# Varying a nanobody against a Rhizobium TUDOR domain protein

The target was the hypervirulence associated protein TUDOR domain-containing protein from Rhizobium, possibly just one domain of it.

Target sequence: MSKQLKKGDAVSWDASQEKTAGRVIRKQSSPTKIKGHKVKASASEPQYIVESDKSGKRAAHRPGELSKL

Starting nanobody, numbered sequentially along the chain: QVQLQESGGGLVQAGSSLRLACAATGSLFYVIATGWYRQAPGKQRGMVAIIFSSGITTYADSVKGRFTISRDNAKNTVYLQMNSLKPEDTATYYCHAAYADDPIRYRSIDQYWGQGTQVTVSS

Predicted starting complex, target first:
């Protein structure tokens, strides 16, 4: 099981055909939207909002999709 | 291959300042992030501060306002200025860096750790 992540942690994830790296912005435990896309987070199935270092774009990822750097 | 060498640790009294340095040498590819982590005996290693290639910085809540991370690209060195030190800051401080194989498309990310430098803050 991956460790819980904290705001500011450096993480990497797979994006399309490459890896991306950035930082954890927050843990999301309720539904939200990012750039028009629904994020189905809940208290039992939280997601992390992350921000790409190169692009500045944010995305939601499940804990298992992130690697702590 | 990248080698990270920390320096600047020591024994100081509470309220004092220290500046840590992390110098990178070797086959330096494309740095994504360089940061400082710390580990006290019996504790897990935790993030203290990170500086990304973009210049964005992030800090652990416990050090915000007291610690400042900065980078000198000409010297391939990242610094941690630690002000208003507390006994709770006592730990081995480790430098960590992540490098990508390519500046445009990351296919692989390699990570490197320094050997650590001791910071001891007495009350």
């Amino acid at each position: 099981m991956s460790k819980q992540l904290k705001k500011g942690d450096a993480v990497s994830w797979d994006a399309s055909q490459e890896k991306t790296a950035g930082r954890v912005i927050r843990k999301q435990s309720s539904p939200t939207k990012i750039k028009g896309h629904k994020v189905k987070a809940s208290a039992s199935e939280p997601q992390y909002i992350v921000e790409s270092d190169k692009s500045g774009k944010r995305a939601a990822h499940r804990p298992g999709e992130l690697s702590k750097l | 291959q990248v080698q990270l060498q920390e320096s600047g640790g020591g024994l100081v009294q509470a309220g004092s300042s220290l500046r840590l340095a992390c110098a990178a040498t070797g086959s330096l590819f494309y740095v994504i992030a360089t940061g400082w982590y710390r580990q006290a005996p019996g504790k897990q290693r935790g993030m203290v501060a990170i500086i990304f290639s973009s210049g964005i910085t992030t800090y652990a809540d416990s050090v915000k306002g007291r610690f400042t991370i900065s980078r000198d690209n000409a010297k391939n060195t990242v610094y941690l200025q630690m002000n208003s030190l507390k006994p709770e800051d006592t730990a081995t401080y480790y430098c960590h860096a992540a490098y990508a194989d390519d500046p445009i498309r990351y296919r692989s990310i390699d990570q490197y750790w320094g050997q650590g430098t001791q910071v001891t803050v007495s009350s």

All structures and binding outcomes here were predicted by computation, and none was measured.

## S54T and R105K

In the binder, S54 in CDR2 hydrogen-bonded to target D53, while R105 in CDR3 hydrogen-bonded to target Q17 and formed a salt bridge with E18. In this variant, predicted binding was about as strong as in the parent, the best design so far, which was kept.

T54 only grazed D53, and K105 rested against E18 without arginine's polar bonds. Binder S53 lost its bond to D53, while I50 gained contact with target D9. Those exposed bonds were apparently dispensable.

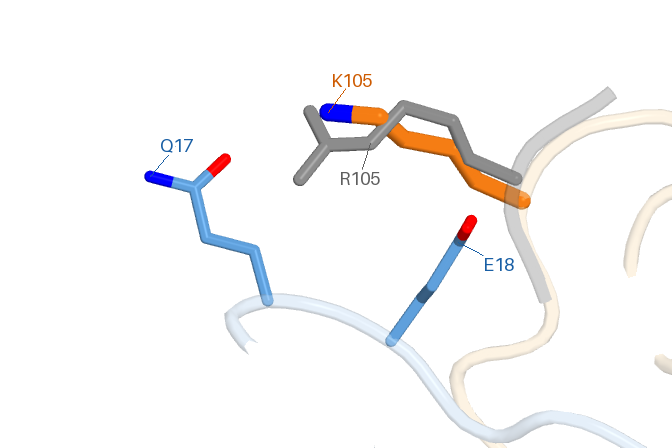
R105K beside target Q17 and E18, with the old side chain gray, the new one orange and target residues blue. Here and below, any dashes link polar atoms that lie close in one sampled model; the discussion ignores those that don't recur across predictions.

## I56L

Binder I56, in CDR2, lay against target R23. The change to leucine was evaluated for predicted binding, and the call was unfavorable.

The variant could not be placed reliably on the target. Leucine is the same size but branches farther from the backbone, so shape probably mattered more than greasiness alone.

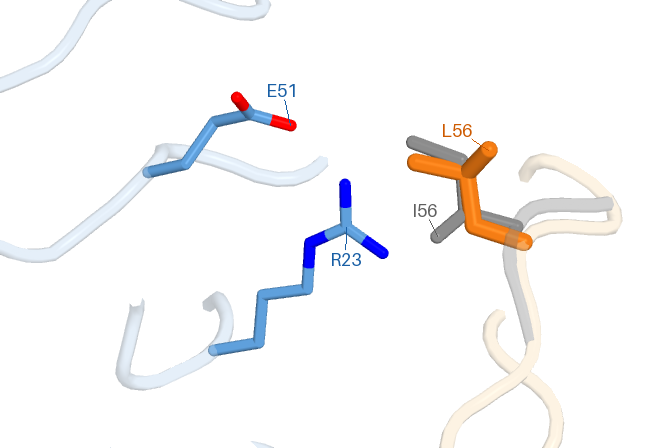
I56L with target R23 and E51.

## Y106F

Binder Y106, in CDR3, leaned on target K19 and K54 and made a backbone-to-backbone hydrogen bond with K19. Honestly, the Y106F prediction looked like a wash, and the parent stayed.

F106 kept only the packing against K19, and binder R105 lost its salt bridge. A ring lying along the lysine's hydrocarbon stem seemed to be enough without the hydroxyl.

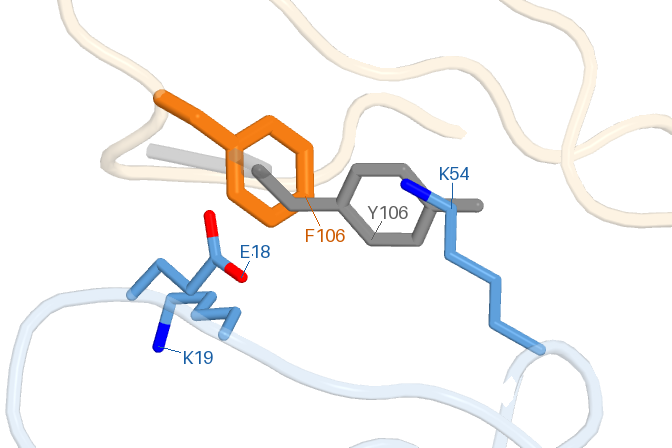
Y106F with target E18, K19 and K54.

## I32M and T58V

Binder I32, in CDR1, touched target A21. T58, in CDR2, sat against target G8 and hydrogen-bonded to its backbone. In this variant, predicted binding was far weaker than in the parent.

No dependable pose emerged. Valine has threonine's shape but no hydroxyl, so losing the G8 bond was a plausible cause, though I32M could not be excluded.

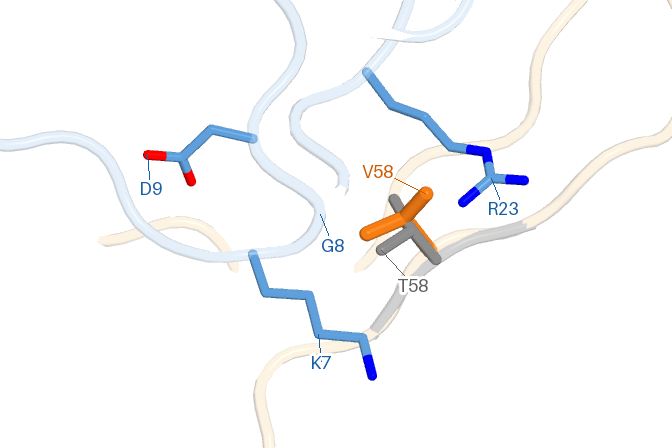
T58V overlaid on the parent's pose, with target K7, G8, D9 and R23.

## T58W and S108D

Binder T58 again started from its bond to target G8, while S108 in CDR3 only brushed target K19. For predicted binding, the call on this pair was strongly unfavorable.

The model found no convincing arrangement. Tryptophan may have been too bulky against the target backbone, but this variant could not separate that from the added charge at 108.

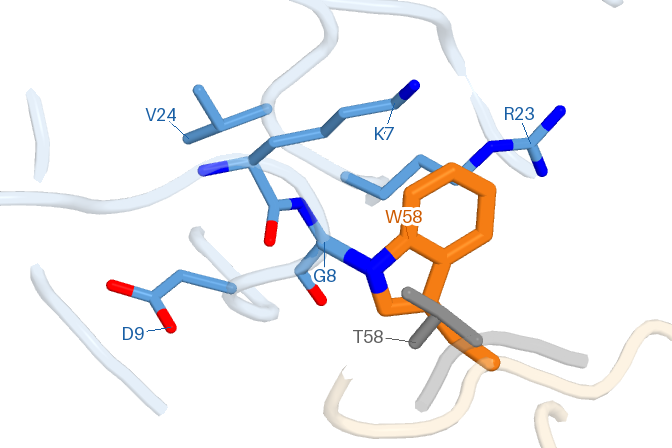
T58W with target K7, G8, D9 and R23.

## I50L and F52K

Both CDR2 residues touched target A10, and F52 also spread across G22, R23 and D53. Honestly, this mutant looked like a big step backward in the prediction.

Its placement was uncertain. Small alanine and glycine leave a flat patch that suits a ring, whereas lysine would cover it poorly and bring positive charge near R23. I50L might also have contributed.

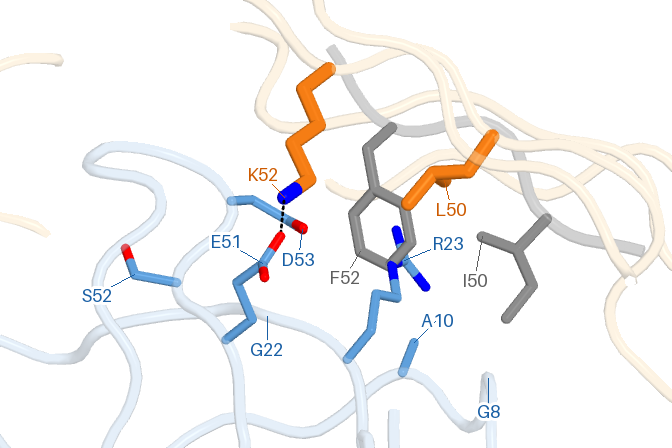
F52K and I50L with target A10, G22, R23 and D53.

## S108P

Binder S108 made only glancing contact with target K19. With proline there, predicted binding was far weaker than in the parent.

No reliable pose remained, which so slight a contact could not explain. Proline restricts the backbone and lacks an amide hydrogen, so it may have distorted CDR3.

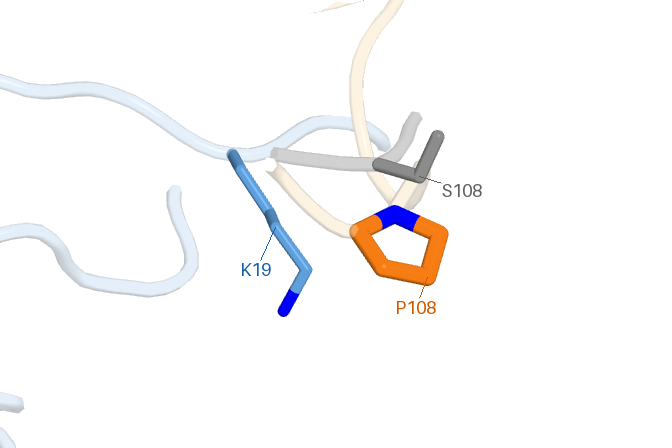
S108P overlaid on the parent's pose, with target K19.

## F29G and I104V

Binder F29, in CDR1, had no consistent target contact, and I104 in CDR3 hydrogen-bonded through its backbone to target K54. The predicted effect on binding was favorable, and this variant became the parent.

G29 also made no lasting contact, and V104 kept the backbone bond, so the contacts did not explain the gain. Glycine might have let CDR1 settle differently, but neither change could yet be credited.

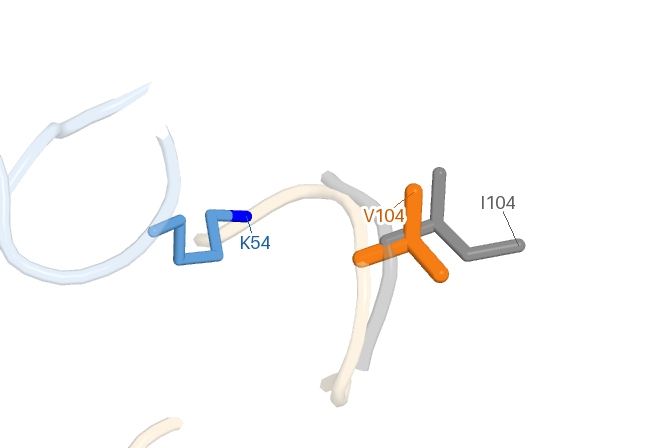
I104V with target K54.

## S54I

Binder S54 hydrogen-bonded to target D53. Honestly, the modelled S54I mutant looked like a wash, and it was not carried forward.

I54 rested against D53 instead. Binder S53 lost its bond to D53, and F52 lost contact with G22 and D53. As with S54T, the serine's bond seemed optional, perhaps because water can satisfy an exposed aspartate.

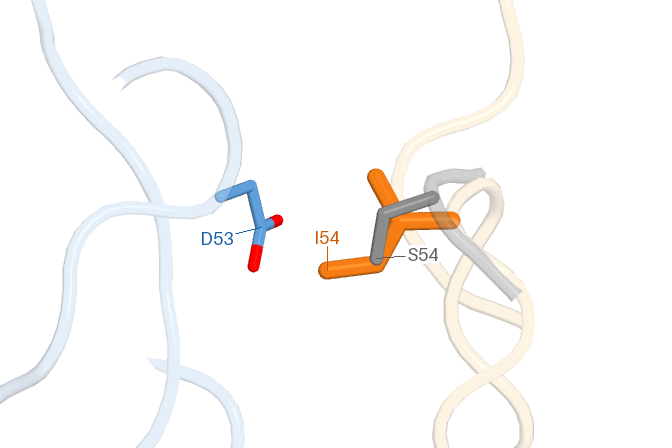
S54I with target D53.

## T58W

This time binder T58, hydrogen-bonded to the backbone of target G8, was changed alone. Predicted binding was far weaker than in the parent.

Again there was no trustworthy pose, so tryptophan did damage without S108D. Together with the T58V variant, this suggested a site needing a small side chain with a hydroxyl.

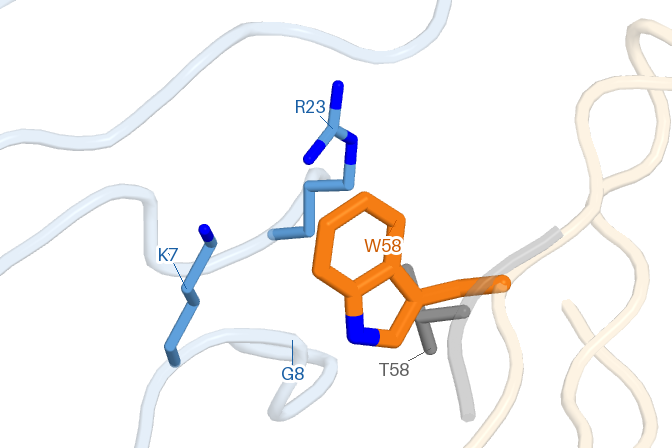
T58W with target K7, G8 and R23.

## F52T

Binder F52 covered target A10, G22, R23 and D53. Threonine was evaluated there, and the predicted effect on binding was strongly unfavorable.

The model could not settle on a complex. With I50 untouched, the loss belonged to position 52, where threonine was probably too small to cover the flat patch.

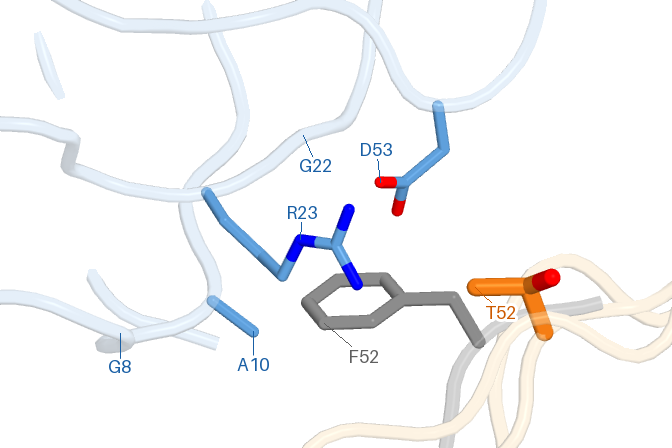
F52T with target A10, G22, R23 and D53.

## R105S and Y106R

Binder R105 lay against target E18 and formed a salt bridge with it. Y106 touched target K19 and K54 and bonded to the K19 backbone. Honestly, the prediction for this pair looked like a step backward.

S105 took over the backbone bond to K19, and R106 still touched K19 but put positive charge near K54. Binder S54 gained a bond to the D53 backbone, while I32, S53 and I56 lost contacts. Repulsion and the missing salt bridge were both plausible causes.

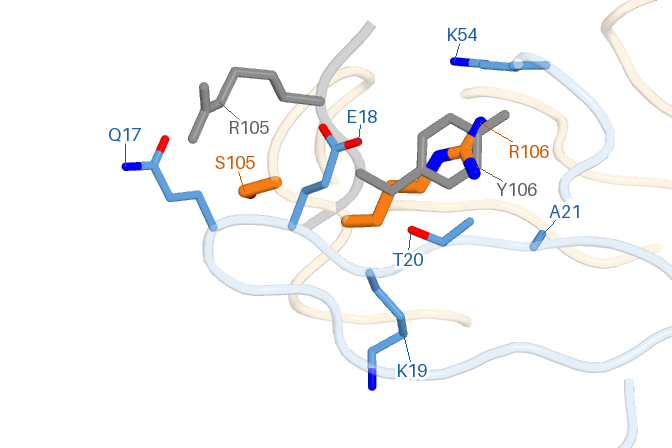
R105S and Y106R with target Q17, E18, K19 and K54.

## V104I

This change restored isoleucine at binder position 104, where valine's backbone bonded to target K54. Predicted binding was about as strong as in the parent, which kept V104.

The bond survived, as suits an interaction made by the backbone. Since this variant differed from the start only by F29G, that change probably supplied the earlier gain.

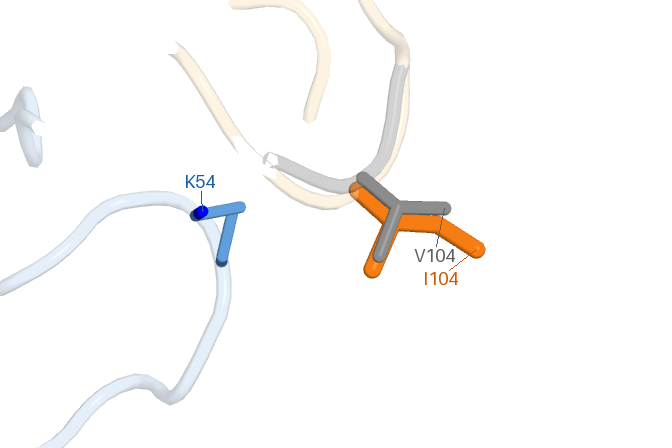
V104I with target K54.

## Y106D

Binder Y106 rested on target K19 and K54, with its backbone bonded to K19. The call on aspartate was strongly unfavorable for predicted binding.

No credible pose was found, although a negative charge might seem suited to lysines. Since phenylalanine was tolerated and the arginine variant was not, the site likely wanted a broad ring more than a charge.

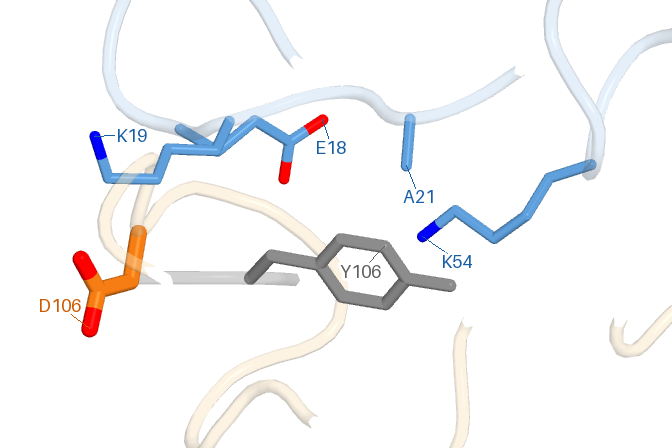
Y106D overlaid on the parent's pose, with target E18, K19 and K54.

## I56W

Binder I56 sat against target R23. Honestly, the I56W mutant looked like a step backward in the prediction.

W56 still touched R23, but binder S53 and S54 both lost their hydrogen bonds to D53. Similar losses had been tolerated before, so they were not a full explanation. Like leucine, tryptophan may have fitted CDR2 less well than β-branched isoleucine.

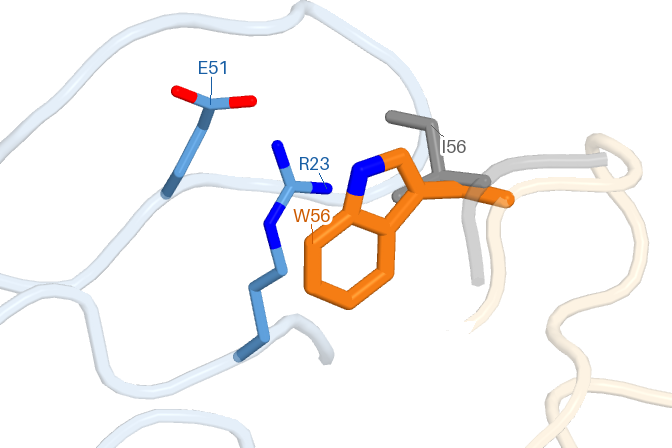
I56W with target R23 and E51.

## I109F

Binder I109, in CDR3, touched only target K19. In the I109F variant, predicted binding was stronger than in the parent, and the change was carried forward.

F109 kept K19 and also reached target S12, A21 and L69, while binder I32 left A21 and R105 stopped packing against E18. The larger ring probably filled space over the target's strands that isoleucine could not span.

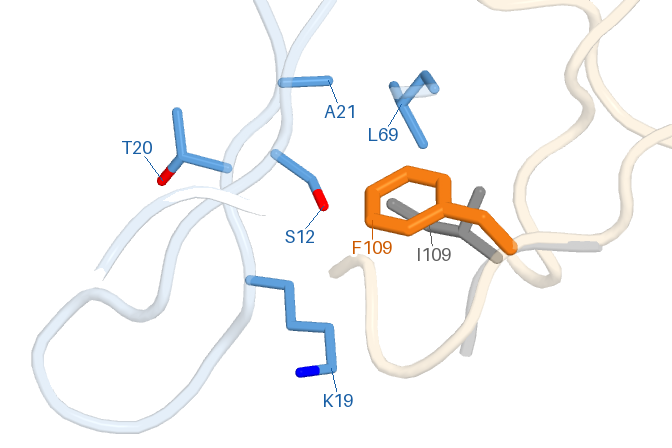
I109F with target S12, K19, A21 and L69.

## S53K

Binder S53, in CDR2, hydrogen-bonded to target D53. Lysine was evaluated for predicted binding, the call was favorable, and the change was kept.

K53 only skimmed D53, so direct contacts did not account for the gain. Longer-range attraction to the aspartate was one possibility.

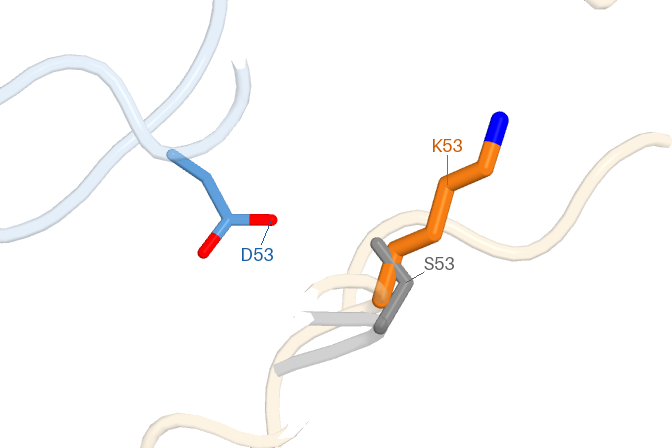
S53K with target D53.

## The final design

The best design carried F29G, S53K, I104V and I109F. It was predicted to bind far better than the start, with moderate confidence in the modelled interface.

Final sequence: QVQLQESGGGLVQAGSSLRLACAATGSLGYVIATGWYRQAPGKQRGMVAIIFKSGITTYADSVKGRFTISRDNAKNTVYLQMNSLKPEDTATYYCHAAYADDPVRYRSFDQYWGQGTQVTVSS

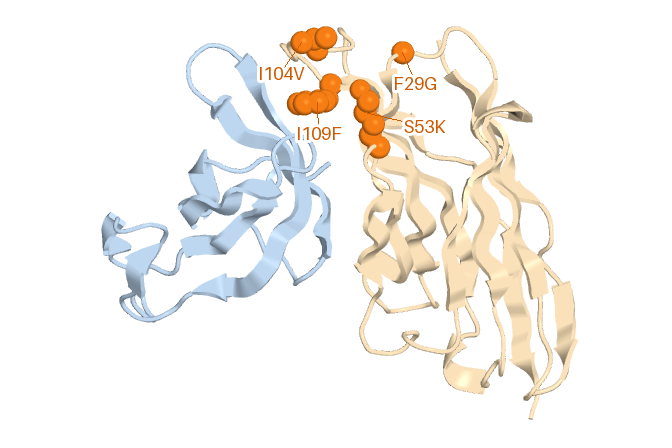
The final complex, with the target pale blue, the binder pale orange and side chains that differ from the start as orange spheres.

## What this target wants from a binder

The predictions favored an interface carried by CDR2 and CDR3. In CDR2, they favored an aromatic ring at 52 over target A10 and G22, isoleucine at 56 against R23, and threonine at 58 bonded to the G8 backbone. In CDR3, they favored tyrosine or phenylalanine at 106 along target K19, and phenylalanine at 109 spanning S12, K19, A21 and L69.

Glycine at binder position 29 and lysine at 53 were also favored, for less clear reasons. Positions 54 and 104 tolerated the substitutions tried, and 105 accepted lysine alongside S54T.

The predictions argued against removing the ring at 52, placing charge at 106, using leucine or tryptophan at 56, adding bulk at 58 or putting proline at 108. Dropping the hydroxyl at 58 was suspect too, though never tested alone.